# Tuning a minibinder against a THEM6-like protein

The target is a THEM6-like protein from the clam Ruditapes philippinarum, possibly a single domain of it. The binding site combines an exposed β-strand edge with a neighbouring helical face rich in aromatic residues.

Target sequence: MHGFSVGGEREGFLCLPTDTDFNLLLTERCLLRECDFALLKFWTENYVYDALSSRKAELLQSGRYTCFKYPIRVFEGFDIVTKISFIDEKSFYVTQSILRNADKCLCATVLSVHQIVGTKMSTLLGSKSTTLNKSEFENVVITFQEFHSDYFKQVKDSWKGV

Starting binder, 86 residues: GYHINMYFGNPKAQRIFDETKRIADRLARLVENGIPPDLEGMLERVRELKKEAEENEDEFDYPAYRKLMVFILSVEKALEEMIEES

Here is the predicted structure of the unmutated complex.
């Protein structure tokens, strides 16, 4: 099995006027669309779609968590870094980091779960079975915890400011 | 913004997630609009959902159970902290 890049795969983007609201800020909808394009490219370039097709299997997004912390303005460049965080017999767990080019600010994070349907992960990726290791999966749980914690900090901060 | 969408194959897990999410979304919306939420009522309901998830653990696979529980616990903790600070 070919390993996925440890540092993730980087894709560059530019915020265009058609991607912005009337405040000239990149909309969340457009950012998520670019994340989807980055995922499509990621699955294509790593031959995941080819492997799925040959087994008459599909990839289904079974969850997505998004957190938008800082704005990206019209004409600002940004990178989306797509990285596999975990793989088991059912799913890929993918983290996408959105980095503003000018200052490398982490403006948004997306955590998504992609379930394979119609085959097993060990079959799809080749020679070794992906036996669930509960301890390794707890590292993914920590990521979910941090994501939720970041969000509820924002809610609590808004509560205090009211 | 913050957006959570998660599919749980098990209908019980899905219902528990959806109800917990509805509470979290309502909390955020009320706070955003400057309307005091019923924190204690919400916490009571979240704790009922937590108990139901724990009682049905054997019906969920491990990744599903852990994803569900970490979300419920995060909502519970947020409510507890907001009550303590109010």
């Amino acid at each position: 099995m070919h390993g996925f890049s440890v540092g993730g795969e980087r894709e560059g983007f530019l915020c265009l006027p058609t991607d912005t609201d009337f405040n000239l800020l990149l909309t969340e909808r457009c950012l998520l669309r670019e994340c989807d394009f980055a995922l499509l490219k990621f699955w294509t370039e790593n031959y995941v779609y080819d492997a799925l097709s040959s087994r008459k299997a599909e990839l289904l997004q079974s969850g997505r968590y998004t957190c938008f912390k800082y704005p990206i303005r019209v004409f600002e460049g940004f990178d989306i870094v797509t990285k596999i965080s975990f793989i088991d017999e059912k799913s890929f767990y993918v983290t996408q980091s959105i980095l503003r080019n000018a200052d490398k600010c982490l403006c948004a994070t997306v955590l998504s779960v992609h379930q394979i349907v119609g085959t097993k992960m060990s079959t799809l990726l080749g020679s070794k079975s992906t036996t669930l290791n509960k301890s390794e999966f707890e590292n993914v749980v920590i990521t979910f915890q941090e994501f939720h914690s970041d969000y509820f900090k924002q809610v609590k901060d808004s509560w205090k400011g009211v | 913004g913050y957006h959570i969408n998660m599919y749980f194959g098990n209908p019980k897990a899905q219902r528990i997630f959806d109800e917990t999410k509805r509470i979290a979304d309502r909390l955020a919306r009320l706070v955003e609009n400057g309307i005091p939420p019923d924190l204690e009522g919400m916490l009571e309901r979240v704790r009922e959902l937590k108990k139901e998830a724990e009682e049905n653990e054997d019906e969920f696979d491990y990744p599903a159970y852990r994803k569900l529980m970490v979300f419920i616990l995060s909502v519970e903790k947020a409510l507890e902290e907001m009550i303590e600070e109010s």

The binder's first strand pairs with the target strand running from S62 to F68, while its third helix lies along the target from K134 to K160. All structures and outcomes here are computed, and none has been checked by experiment. Each trial mutates the binder and is compared with the baseline, the best design up to that point.

## 1. F71D and M82I

Both mutations fall in the binder's third helix, where F71 rests against target H148 and M82 against target K156 and W159.

The pair is predicted to be severely damaging. The variant cannot be placed reliably on the target, so its contacts are unknown. Aspartate may put a charge where a nonpolar ring is needed, and branched isoleucine may lack methionine's reach, but their effects cannot be separated. The baseline stays.

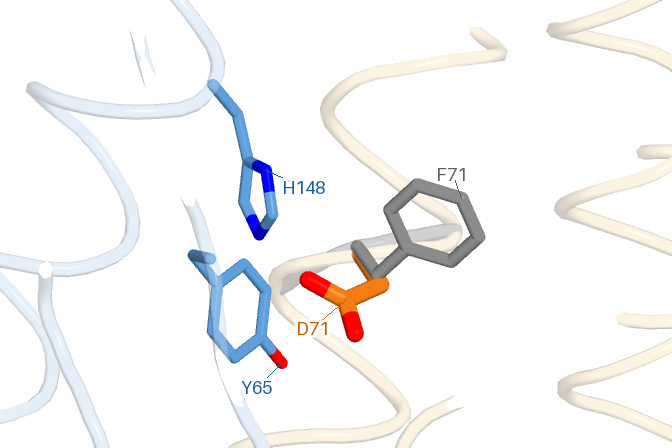
F71D near target Y65 and H148, with the variant laid onto the earlier pose, the old side chain gray, the new one orange and target residues blue. Here and below, any dashes link polar atoms that lie close in one sampled model; the text goes by what most predictions agree on, which may be fewer bonds.

## 2. H3S and D61P

In the binder's strand, H3 hydrogen-bonds to target E28 and pairs with the backbone of target T66. D61, in the loop before the third helix, forms a salt bridge with target K90.

This variant outperforms the baseline in silico. S3 keeps the bond to E28 but now pairs with target F68. The strand shifts register by two residues, bringing binder N5 opposite target T66 and binder Y7 opposite target R64. P61 gives up the salt bridge and only grazes target Y93, while binder Y62 gains contact with target F86. The new register, a stiffer loop or both could account for the gain. Both mutations are carried forward.

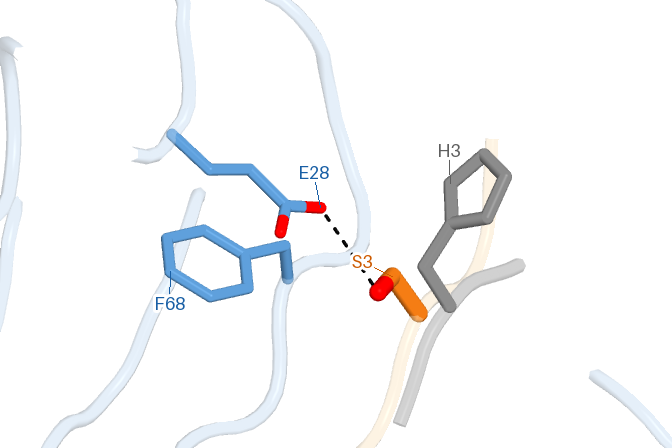
H3S beside target E28 and F68, with the old binder laid onto the new pose.

## 3. G9I and S74H

Binder G9, in the loop after the strand, hardly reaches target S62. S74, in the third helix, sits against target H148 and F152.

The variant underperforms by a wide margin in silico and is dropped. Yet I9 now leans on S62, and H74 adds hydrogen bonds to target S149 and the backbone of target Q145. Binder V70 loses target V141, hinting that the bulky histidine props the helix away. Removing glycine could also strain the loop. Extra contacts need not mean a better fit.

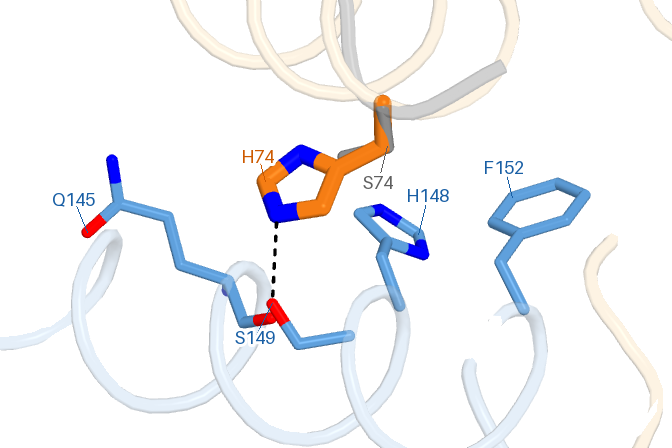
S74H among target Q145, H148, S149 and F152.

## 4. Y7H and K67I

Binder Y7 pairs through its backbone with target R64. K67, in the third helix, lies among target Y65, L111, F137 and F144.

Together, the mutations are predicted to improve binding greatly. H7 and I67 keep their predecessors' partners, and binder M6 gains contact with target F144, though binder L27 and P37 lose their contacts. Burying lysine's charge in such a nonpolar pocket is costly, so isoleucine is the likelier source of the gain, although it is not tested alone. Both mutations enter the baseline.

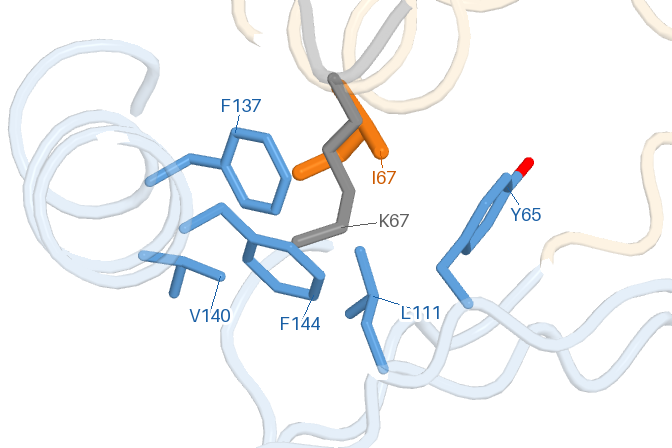
K67I surrounded by target Y65, L111, F137, V140 and F144.

## 5. S3G and V70A

Binder S3 hydrogen-bonds to target E28 and lies against target F68. In the third helix, V70 touches target V141 and Q145.

Shrinking both is predicted to be neutral, so the baseline stands. G3 loses the bond to E28 but keeps its backbone pairing with F68, and A70 makes only faint contact. Neither original side chain appears essential.

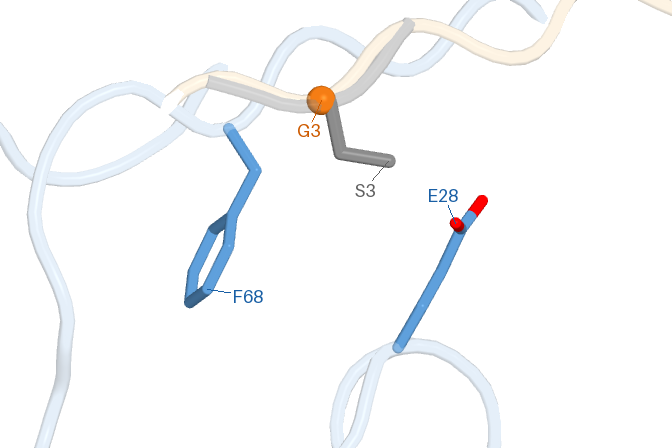
S3G next to target E28 and F68.

## 6. N5W and L39Y

N5 in the binder's strand bonds to target T66 through the backbone, and L39 in its second helix rests on target W159.

These mutations are predicted to be tolerated, without an advantage, and are not kept. W5 preserves the pairing, hydrogen-bonds to target E28 and lies against target F68. Y39 has no lasting contact, and binder M82 loses W159 while binder P36 picks it up. Gains and losses may cancel, or both sites may simply be permissive.

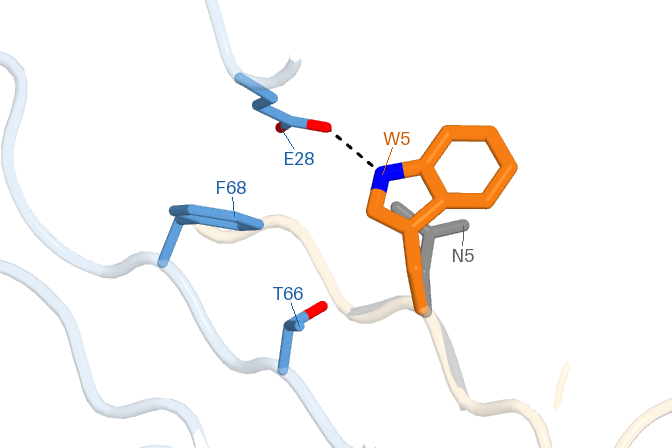
N5W with target E28, T66 and F68.

## 7. Y62F and P63G

At the start of the binder's third helix, Y62 contacts target F86, K134 and F137 and hydrogen-bonds to target E138. P63 nestles against target F86, Y93 and F137.

This combination is predicted to impair binding and is set aside. F62 stays among the aromatic residues but has no hydroxyl for E138, and G63 only brushes F137. Losing proline's nonpolar ring and rigidity is a plausible cause, though the missing hydroxyl could contribute.

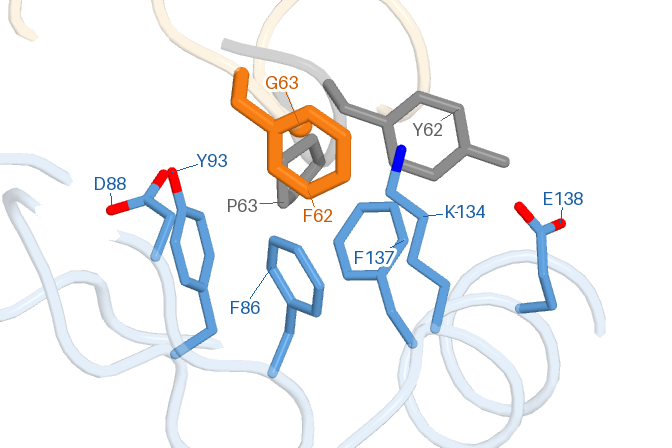
Y62F and P63G near target F86, D88, Y93, K134, F137 and E138.

## 8. S3K and N5D

Binder S3 and N5 pair with target F68 and T66 respectively, and S3 also bonds to target E28.

Charging both positions leaves predicted binding about the same, and the baseline holds. K3 forms a salt bridge with E28, while D5 brings a negative charge close to that same glutamate. Attraction and repulsion may offset each other, and the backbone pairing survives.

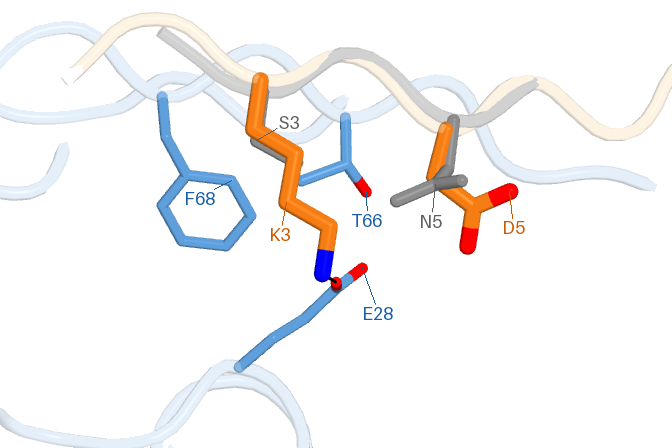
S3K and N5D beside target E28, T66 and F68.

## 9. E81Q and E85K

Near the binder's C-terminus, E81 forms a salt bridge with target K156, and E85 with both K156 and K160.

The predicted effect is neutral, and neither mutation is adopted. Q81 still lies against K156, and K85 hydrogen-bonds to the backbone of target K156 and W159. The lost salt bridges may be worth little because water competes for charges at an interface's rim.

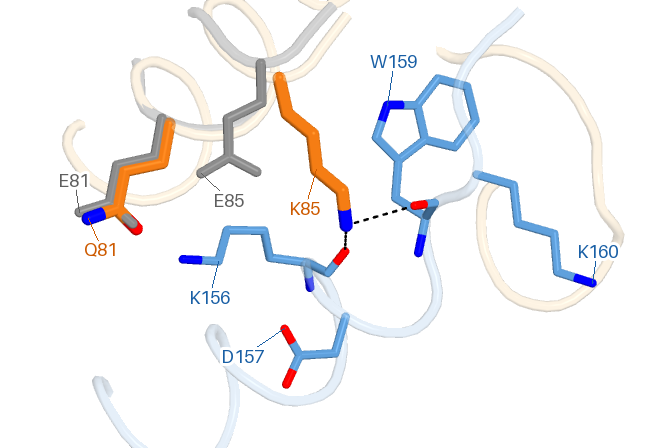
E81Q and E85K near target K156, D157, W159 and K160.

## 10. H7K and E85A

Binder H7 pairs with the backbone of target R64, while binder E85 bridges to target K156 and K160.

The variant performs much like the baseline in silico and does not replace it. K7 makes the same backbone bond, and A85 scarcely reaches K160. Position 7 seems to act mainly through its backbone, and the charge at 85 again looks dispensable.

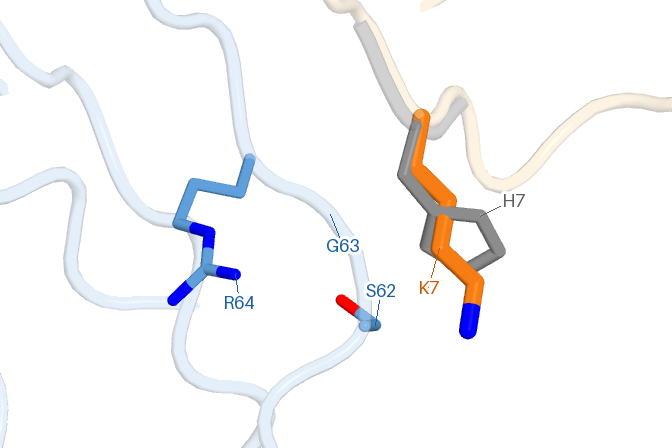
H7K alongside target S62, G63 and R64.

## 11. I4L and Y62F

I4 in the binder's strand touches target H148. Binder Y62 lies against target F86, K134 and F137, with its hydroxyl bonded to target E138.

Both changes together are predicted to be tolerated, leaving the baseline in place. L4 keeps H148 and adds target C67. F62 loses K134 and E138 but contacts target F86, Y93 and F137. Unless I4L masks a cost, the hydroxyl is optional, which points to P63G as the more likely problem in trial 7.

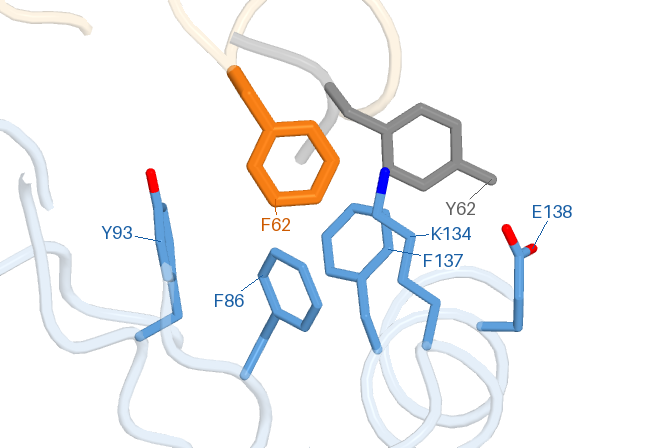
Y62F among target F86, Y93, K134, F137 and E138.

## 12. D58E and A64G

D58, in the binder's second helix, has no consistent contact with the target. A64, in the third helix, just grazes target Y65.

The pair is predicted to be deleterious and is discarded. The new residues' contacts are unchanged and do not explain the result. Binder Y62 loses its bond to target E138 and binder P63 loses target F86, but both also happened in trial 11 without a net penalty. Glycine may destabilize the first turn of the helix.

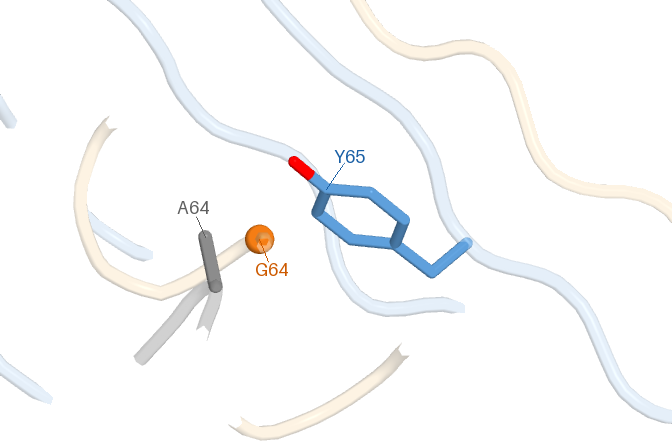
A64G near target Y65.

## 13. A24I and E81L

A24, in the binder's first helix, touches target F152, and binder E81 forms its salt bridge with target K156.

Predicted binding hardly changes, so the baseline is retained. I24 still contacts F152, while L81 largely lets go of K156. There seems to be room for a larger residue at 24, and little need for a charge at 81.

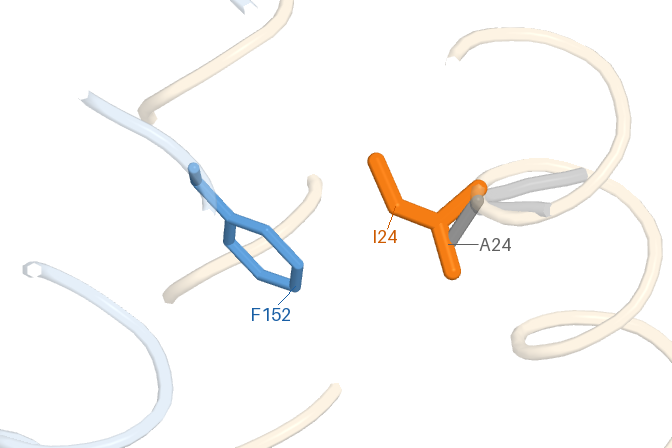
A24I against target F152.

## 14. S3G and M6F

Binder S3 bonds to target E28 and pairs with target F68. Further along the strand, M6 lies against target Y65 and F144.

These substitutions are predicted to be neutral and are not carried forward. G3 again keeps only the backbone pairing, and F6 meets the same aromatic residues as methionine. This patch appears to accept either large nonpolar side chain.

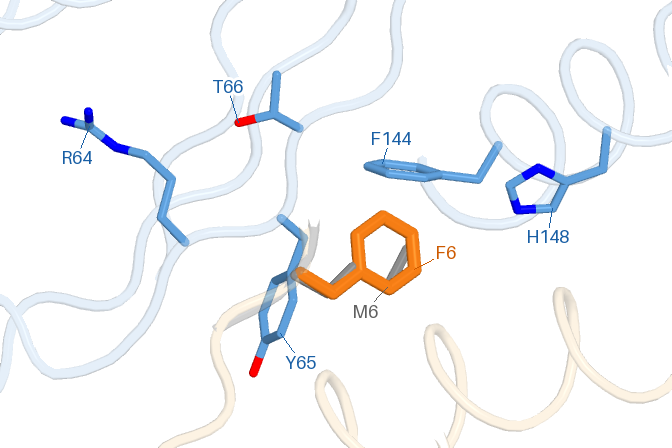
M6F with target R64, Y65, T66, F144 and H148.

## 15. R66G and E81N

In the binder's third helix, R66 forms a salt bridge with target E138 and covers target V141. E81 bridges to target K156.

The variant underperforms in silico, and the baseline remains. G66 and N81 lose their salt bridges and make only slight contact. Since variants with glutamine or leucine at 81 were tolerated, R66G is the stronger suspect: it removes charge and packing while placing a flexible residue within a helix.

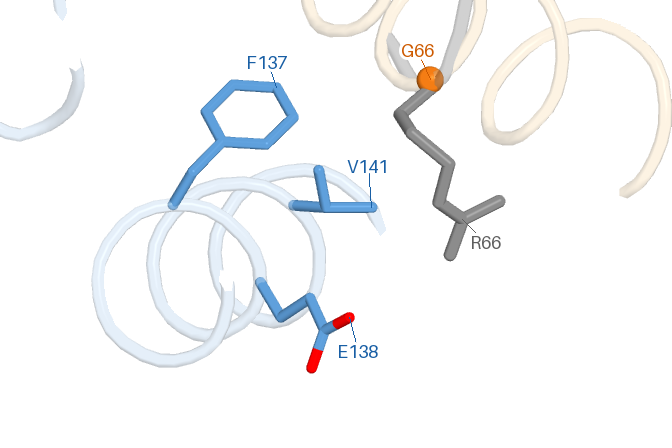
R66G near target F137, E138 and V141.

## 16. V70A and V75F

Both sites lie in the binder's third helix, with V70 against target V141 and Q145, and V75 against target F152.

No clear change in binding is predicted, and the mutations are not kept. A70 again makes only light contact, while F75 maintains the contact with F152. Both positions seem to allow some variation in size.

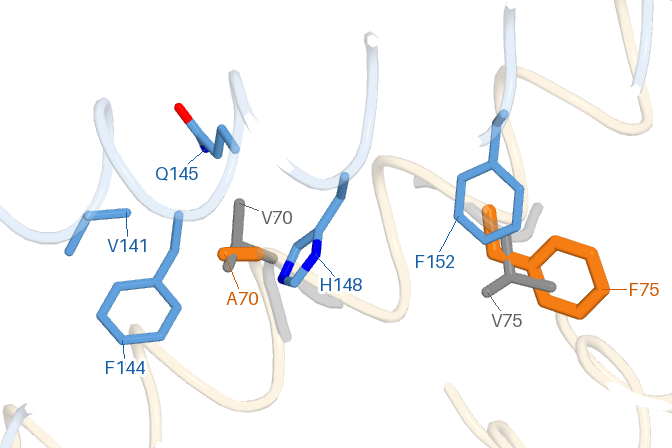
V70A and V75F facing target V141, F144, Q145, H148 and F152.

## The final design

The best design is the one from trial 4, carrying H3S, Y7H, D61P and K67I. It far outperforms the starting binder in silico, and its interface is predicted with confidence.

Final sequence: GYSINMHFGNPKAQRIFDETKRIADRLARLVENGIPPDLEGMLERVRELKKEAEENEDEFPYPAYRILMVFILSVEKALEEMIEES

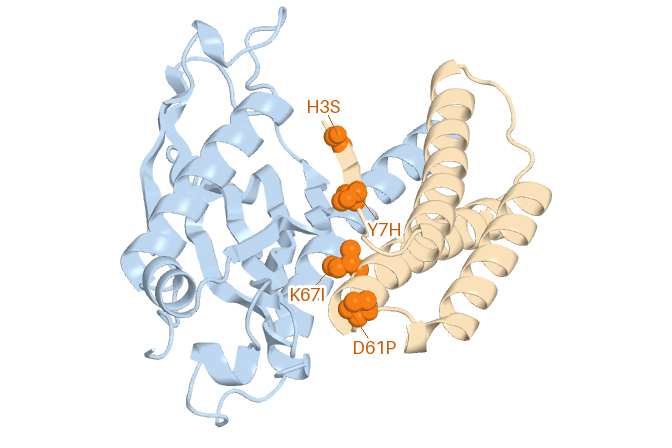
The final complex, with the target pale blue, the binder pale orange and side chains that differ from the start as orange spheres.

## What this target wants from a binder

The predictions favor a strand whose positions 3, 5 and 7 pair with target F68, T66 and R64. These positions accept varied side chains, while binder position 6 suits a large nonpolar one facing target Y65 and F144.

On the binder's third helix, they favor isoleucine at 67 for the pocket formed by target Y65, L111, F137 and F144. An aromatic residue at 62 and proline at 63 suit the patch around target F86 and F137, and arginine at 66 complements target E138. Further along, they favor keeping F71 against target H148, a small residue at 74 and M82 against target W159. The rim salt bridges from binder positions 81 and 85 appear optional.

Because every mutation came in a pair, the warnings are inferences. The predictions argue against charge at binder positions 67 and 71, bulk at 9 or 74, and glycine at 63, 64 or 66.